User: The target is a protein adenylyltransferase from Methanospirillum: MTSAIKSEEIFSTLHHSLNVVKERYHVDKLALFGSRARGDAHDDSDIDILVDFAPGADLLDLSGLKLYYEDIFGRTVDVVPRRAIRQELREAILADAIEI

The starting nanobody, numbered sequentially along its chain: DVQLVESGGGLVNPGGSLRLSCAASGRTSSILAMGWFRQAPGKEREFVVAINRFGVTKDAVSLEGRFTISRDNAKNTVYLQINSLRPEDTAVYYCASYGFVPRSEATDEANVDYWGQGTLVTVSS

This is the structural model for those sequences.
């Protein structure tokens, strides 16, 4: 019944919801990264989102953003603030990232 | 502008089944989710079921799984299968579409972007 989730549908959803999450969760920018951005994800793979938060954001914004997208996509969404990327992993993650 | 057109309503016997369809046209790229509400005579319109483009569903608890929604993304069409029909299921069934609304917010008709015209389901007693 349901088709496999394609990266294009994920990207489109992030793009069209961007204004909502900016207002609700103090988001500045979003990017898709990880297996969904590389195109090697399984249908049940997590969705990995890189976020730049606007000033004043807190842990409730992070957890709220995660829950918002999990409720839309029906699977685990890992939200990672850009400044929280470990330095040794930064180049690899950013090379794969697709900005929204 | 989105238009929603329901079909498949009619008269059925108790215990029977019916399949409703709702086809969306217009700016369908703005639709994340579609679903169904119903309004029985003399009652307020109530949420039945919804599904989004990722297959995530929300059902009204009181309907005990007798209502099954499915979606054909290529046709922008949703289907409502109604099984084990009871006289209290008699209602006008309305198709609804939503923007980018999480599953938990689909039950509130204030979050519906567009409504269909409704299709009448009558369960004889």
């Amino acid at each position: 019944m349901t088709s496999a989730i394609k990266s294009e549908e994920i990207f489109s959803t992030l793009h069209h919801s961007l204004n909502v999450v900016k207002e609700r969760y103090h988001v500045d920018k979003l990017a898709l990264f990880g297996s969904r951005a590389r195109g090697d994800a399984h249908d049940d793979s997590d969705i990995d989102i890189l976020v730049d938060f606007a000033p004043g954001a807190d842990l409730l914004d992070l957890s709220g953003l995660k829950l918002y997208y999990e409720d839309i996509f029906g699977r685990t969404v890992d939200v990672v603030p850009r400044r929280a990327i470990r330095q040794e992993l930064r180049e690899a993650i950013l090379a794969d990232a697709i900005e929204i | 502008d989105v238009q929603l057109v329901e079909s498949g309503g009619g008269l059925v016997n108790p215990g029977g089944s019916l399949r409703l369809s709702c086809a969306a046209s217009g700016r369908t790229s703005s639709i994340l989710a579609m679903g169904w509400f119903r309004q029985a005579p003399g009652k307020e319109r109530e949420f039945v079921v919804a599904i989004n483009r990722f297959g995530v569903t929300k059902d009204a608890v009181s309907l005990e799984g007798r209502f099954t929604i499915s979606r054909d993304n290529a046709k922008n069409t949703v289907y409502l299968q109604i099984n084990s029909l009871r006289p209290e299921d008699t209602a006008v069934y309305y198709c609804a579409s939503y923007g980018f609304v999480p599953r938990s917010e689909a039950t509130d008709e204030a979050n519906v972007d567009y409504w269909g015209q409704g299709t009448l389901v009558t369960v004889s007693s």

Expert: All structures and binding effects here are computed estimates, and none has been checked by experiment.

User: The first candidate carries S30E and P102T. The binder's Ser30 has no steady contact, while its Pro102 in CDR3 rests against the target's Tyr68 and Asp71. What happens?

Expert: The pair is predicted to be helpful and becomes the template. Thr102 keeps both contacts, Glu30 gains none, and the binder's Ser104 loses its hydrogen bonds to Asp71, so the contacts don't explain the gain.

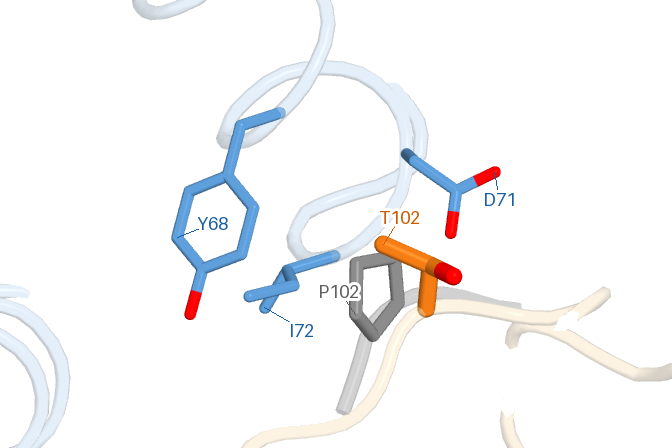
P102T beside the target's Tyr68, Asp71 and Ile72, with the old side chain gray, the new one orange and the target blue. These views use one predicted model apiece and draw its polar contacts as dashes; a bond that most other predictions lack is treated as absent in the text.

User: What about F54N and V56T in CDR2? Phe54 lies against the target's Glu9, Thr13, Ile72 and Phe73, and Val56 grazes the stretch from Asp71 to Gly74.

Expert: Predicted affinity falls sharply, and the template stays. No reliable binding pose emerges. A small polar asparagine probably cannot cover this largely hydrophobic patch, though Thr56 may contribute.

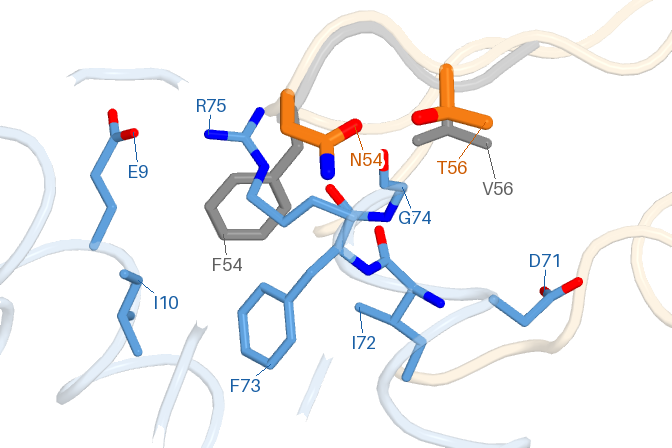
F54N and V56T overlaid on the template's pose, near the target's Glu9, Ile72 and Phe73.

User: And F100Q with R103K? In CDR3, Phe100 contacts the target's helical Thr13, His16 and Ser17. Arg103 holds the target's Asp71 through a salt bridge and a backbone hydrogen bond.

Expert: They are predicted to destabilize the complex greatly, leaving the pose uncertain. Glutamine gives up nonpolar surface, and lysine keeps arginine's charge without its forked hydrogen-bonding tip. Either could matter.

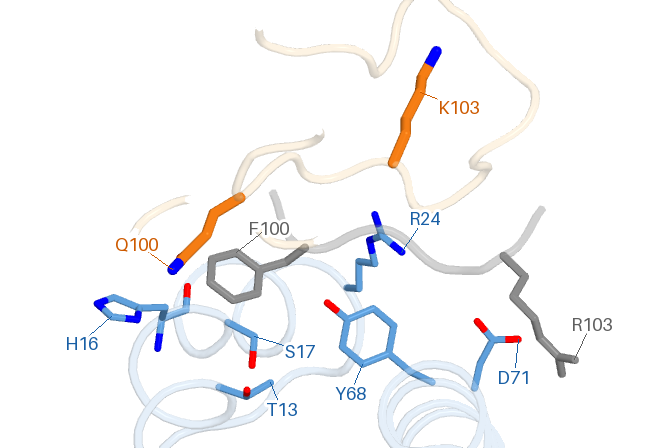
F100Q and R103K overlaid on the template's pose, near the target's His16 and Asp71.

User: Suppose F54M and V56I replace the ring on the target's Glu9, Thr13, Ile72 and Phe73 and the valine skimming its Gly74?

Expert: That is predicted to be very harmful. Ile56 meets Gly74, and Met54 reaches the target's Ile5, Thr13 and Phe73 but misses Glu9 and Ile72. Hydrophobicity alone may not substitute for the ring's shape.

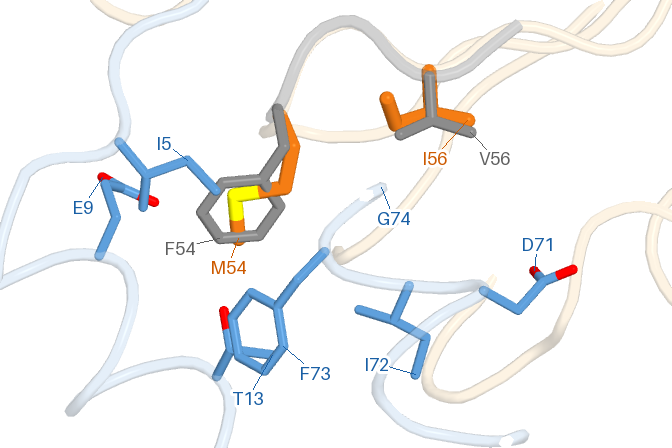
F54M and V56I among the target's Ile5, Thr13, Phe73 and Gly74.

User: How do F54Q and F100H fare? Both original rings touch the target's Thr13, with Phe54 also on Ile72 and Phe73, and Phe100 on His16 and Ser17.

Expert: Predicted affinity drops steeply, and the binder finds no dependable placement. Making both side chains more polar likely weakens the packing around Thr13.

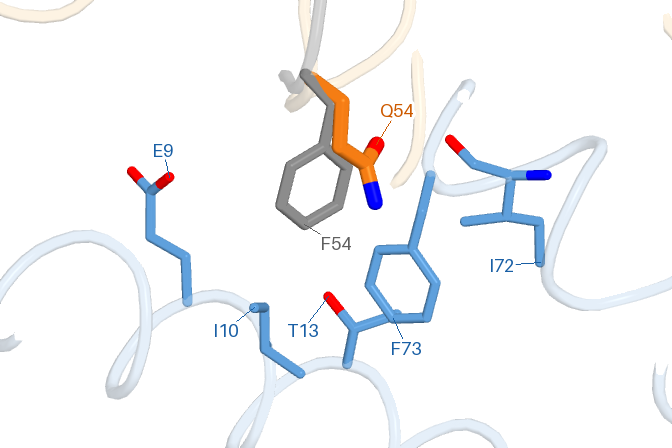
F54Q overlaid on the template's pose, by the target's Thr13, Ile72 and Phe73.

User: Consider N52V and F100R. Asn52 in CDR2 hydrogen-bonds to the backbone of the target's Ile72, and Phe100 covers its Thr13, His16 and Ser17.

Expert: The candidate is predicted to be strongly destabilizing, with no trustworthy pose. Valine's side chain cannot make that hydrogen bond, and arginine brings charge to a packing site. Their effects can't be separated.

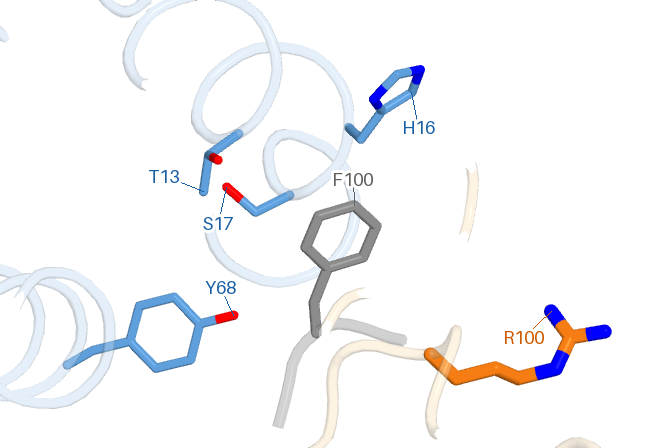
F100R overlaid on the template's pose, facing the target's Thr13, His16 and Ser17.

User: What of L32I and F100G? Leu32 in CDR1 only brushes the target's Thr13, while Phe100 sits against that residue, His16 and Ser17.

Expert: A large fall in affinity is predicted, and the binding mode is unresolved. Glycine presumably leaves the helix uncovered and loosens CDR3, although Ile32 may also play a part.

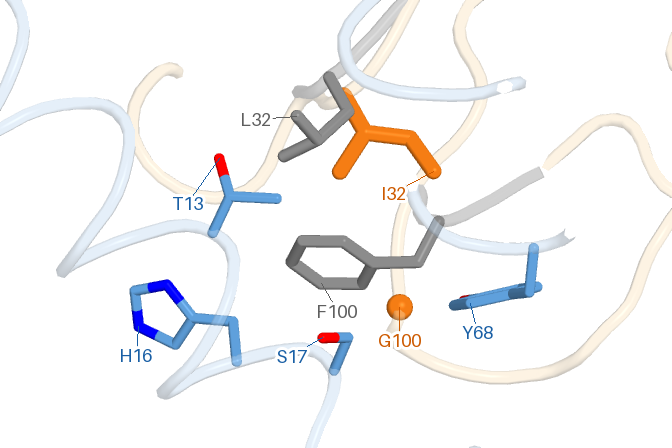
L32I and F100G overlaid on the template's pose, near the target's Thr13 and His16.

User: Neither Ala33 in CDR1 nor Ala110 in CDR3 touches the target consistently. What do A33W and A110D do?

Expert: They are predicted to stabilize the complex, and the template takes both. Neither new residue makes a steady contact, and the binder's Thr102 loses its packing on the target's Asp71. Better support for the loops is conceivable, but the contacts give no explanation.

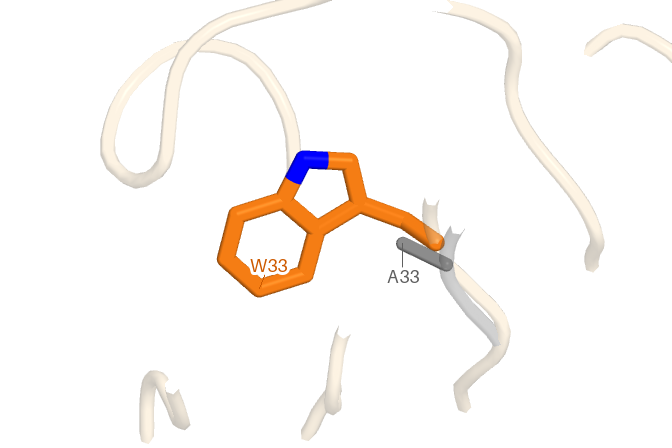
A33W, with no target residue close enough to draw.

User: Next come R53K, F100V and D108N. Arg53 in CDR2 skims the target's Glu9 and Thr13. Phe100 contacts Thr13, His16 and Ser17, and its backbone bonds to the target's Tyr68. Asp108 in CDR3 has no steady partner.

Expert: Predicted affinity rises, and all three join the template. Lys53 forms a salt bridge with Glu9. Val100 lacks the Tyr68 bond but keeps the helix contacts and adds the target's Ile72, which the binder's Leu32 releases. Arg103 gains packing on Asp71, while Asn108 still has no partner. The charge pair and valine's compact fit are both plausible contributors.

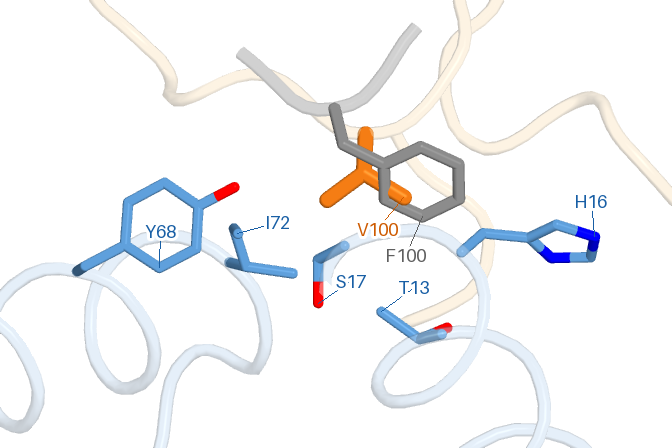
F100V among the target's Thr13, His16, Ser17 and Ile72.

User: How about E30D, W33F and V100D? Glu30 grazes the target's His16, Trp33 has no steady contact, and Val100 nestles against Thr13, His16, Ser17 and Ile72.

Expert: These are predicted to be severely harmful. Asp30 hydrogen-bonds to His16 and Phe33 makes no steady contact. Asp100 touches the target's His16, Ser17 and Val20 but loses Thr13 and Ile72. A carboxylate probably suits this partly nonpolar site poorly.

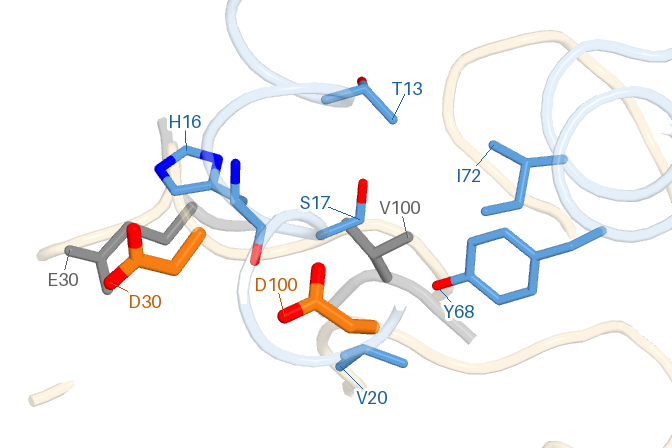
V100D and E30D near the target's His16, Ser17 and Val20.

User: And L32Q, I51F and V56W? Leu32 lightly touches the target's Thr13 and Ile72, Ile51 in CDR2 has no steady contact, and Val56 skirts Asp71 to Gly74.

Expert: The complex is predicted to be much less stable. Gln32 hydrogen-bonds to Thr13, Trp56 leans on the target's Phe73 and Gly74, and Phe51 gains no partner. The added contacts don't account for the loss, though two bulky rings might distort CDR2.

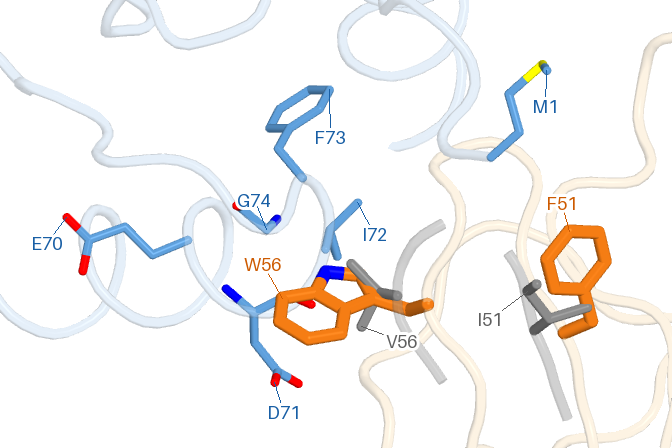
V56W and I51F near the target's Ile72, Phe73 and Gly74.

User: What if E30G and V100G remove the side chain grazing the target's His16 and the one on its Thr13, His16, Ser17 and Ile72?

Expert: Predicted affinity falls. Gly30 remains near His16, while Gly100 makes only a backbone hydrogen bond to the target's Tyr68. The binder's Ser29 and Lys53 gain hydrogen bonds to the target's Ser12 and Thr13, but these apparently don't make up for valine's packing.

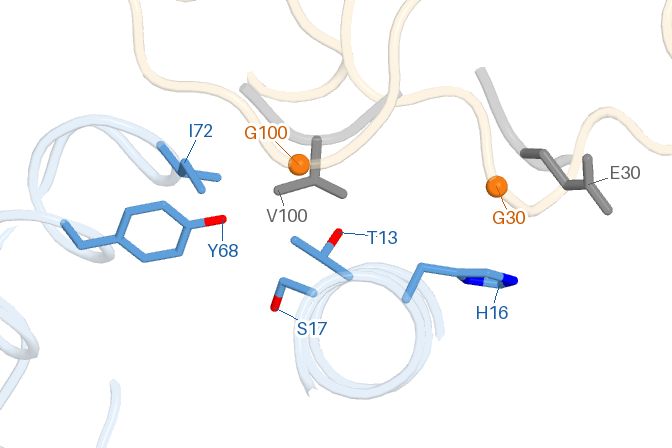
V100G and E30G by the target's Thr13, His16 and Tyr68.

User: What about L32I with F54M? Leu32 brushes the target's Thr13 and Ile72, and in this template Phe54 contacts its Ile5, Glu9, Ile10, Thr13, Ile72 and Phe73.

Expert: The pair is predicted to be highly harmful. Ile32 only grazes the target's Ser12 and Thr13. Met54 retains just Ile5, Ile72 and Phe73, and the binder's Lys53 loses its salt bridge. The flexible methionine seems to brace the Glu9 helix less well than the ring.

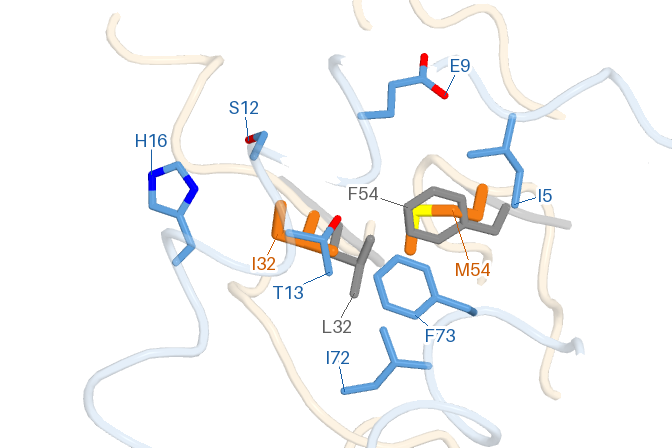
F54M and L32I among the target's Ile5, Glu9, Thr13 and Phe73.

User: Take K53P, V56I and V101T. Lys53 pairs with the target's Glu9, Val56 skims Asp71 to Gly74, and Val101 in CDR3 just reaches the target's Ile72.

Expert: They are predicted to destabilize the complex heavily. The pose shifts: Pro53 touches Glu9 without a salt bridge, and Ile56 meets Phe73 and Gly74. Thr101 bonds to the target's Tyr68 and takes over His16 and Ser17 from the binder's Val100. The lost charge and proline's backbone constraint may both unsettle the fit.

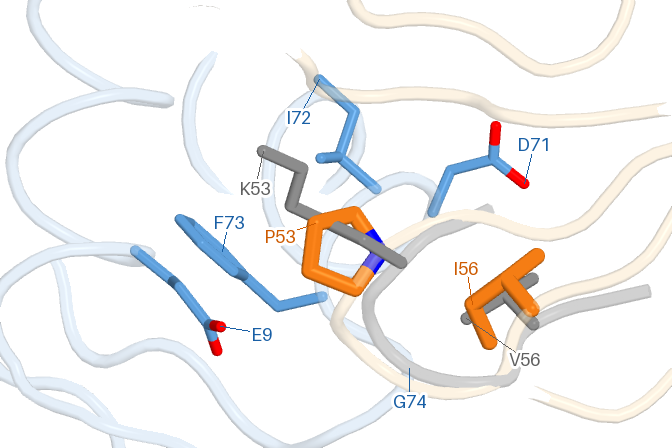
V56I and K53P near the target's Glu9, Phe73 and Gly74.

User: How do F54W and V100L compare? Phe54 occupies the target's patch of Ile5, Glu9, Ile10, Thr13, Ile72 and Phe73, and Val100 spans Thr13, His16, Ser17 and Ile72.

Expert: Predicted affinity is far lower. Trp54 hydrogen-bonds to the target's Glu9 and Ser3 backbone but loses Ile10 and Thr13. Leu100 also misses Thr13, suggesting that these larger side chains sit less well against the helix.

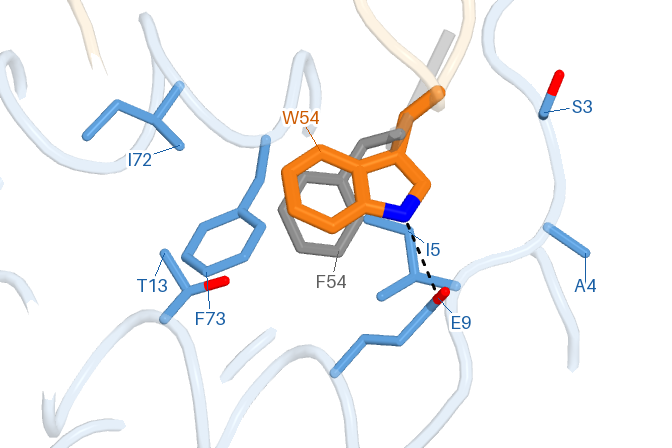
F54W beside the target's Ser3, Ile5, Glu9 and Phe73.

User: And E30I, I51L and V100L? Glu30 grazes the target's His16, Ile51 has no steady partner, and Val100 meets Thr13, His16, Ser17 and Ile72.

Expert: This candidate is predicted to be harmful, so the template stands. Neither Ile30 nor Leu51 makes a steady contact, and Leu100 keeps only Ser17 and Ile72. Despite a new backbone hydrogen bond from the binder's Phe54 to the target's Arg75, leucine's shape may fit less well than valine's.

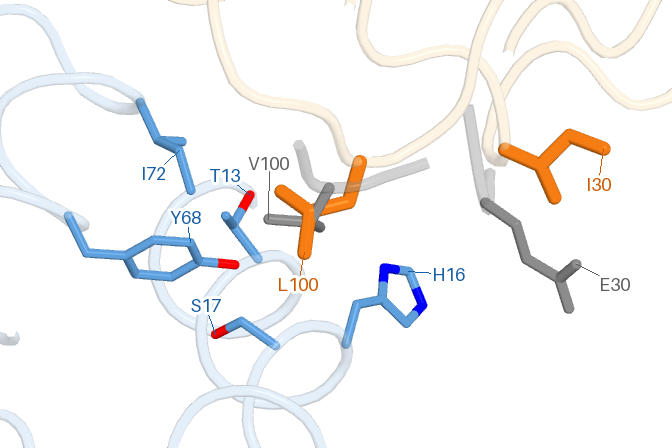
V100L and E30I near the target's His16, Ser17 and Ile72.

User: Which design is best overall?

Expert: It is the template carrying S30E, A33W, R53K, F100V, P102T, D108N and A110D. It is predicted to bind far better than the starting nanobody, through a confidently modeled interface.

Its sequence is: DVQLVESGGGLVNPGGSLRLSCAASGRTSEILWMGWFRQAPGKEREFVVAINKFGVTKDAVSLEGRFTISRDNAKNTVYLQINSLRPEDTAVYYCASYGVVTRSEATNEDNVDYWGQGTLVTVSS

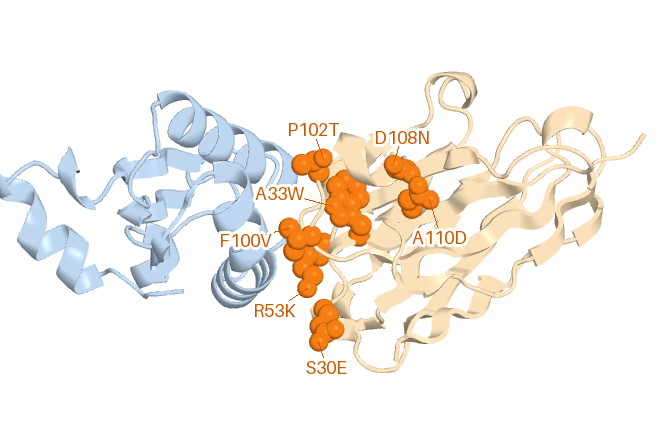
The final complex, with the target pale blue, the binder pale orange and the side chains that differ from the start as orange spheres.

User: What does this target want from a binder?

Expert: The predictions favor two nonpolar anchors. One is phenylalanine at binder position 54, against the target's Ile5, Ile10, Ile72 and Phe73. The other is valine at 100, bridging the target's Thr13, His16, Ser17 and Ile72, where phenylalanine also serves.

Around them, the favored design pairs Lys53 with the target's Glu9, Arg103 with its Asp71 and Glu105 with its Arg24. Asn52 hydrogen-bonds to the target's Ile72 backbone, and Thr102 rests on its Tyr68 and Asp71.

The predictions disfavor candidates with polar residues, methionine or tryptophan at 54, with polar or charged residues, glycine or leucine at 100, or with more bulk at 56. Since every replacement comes with others, these preferences are inferences, and extra contacts alone do not ensure better predicted binding.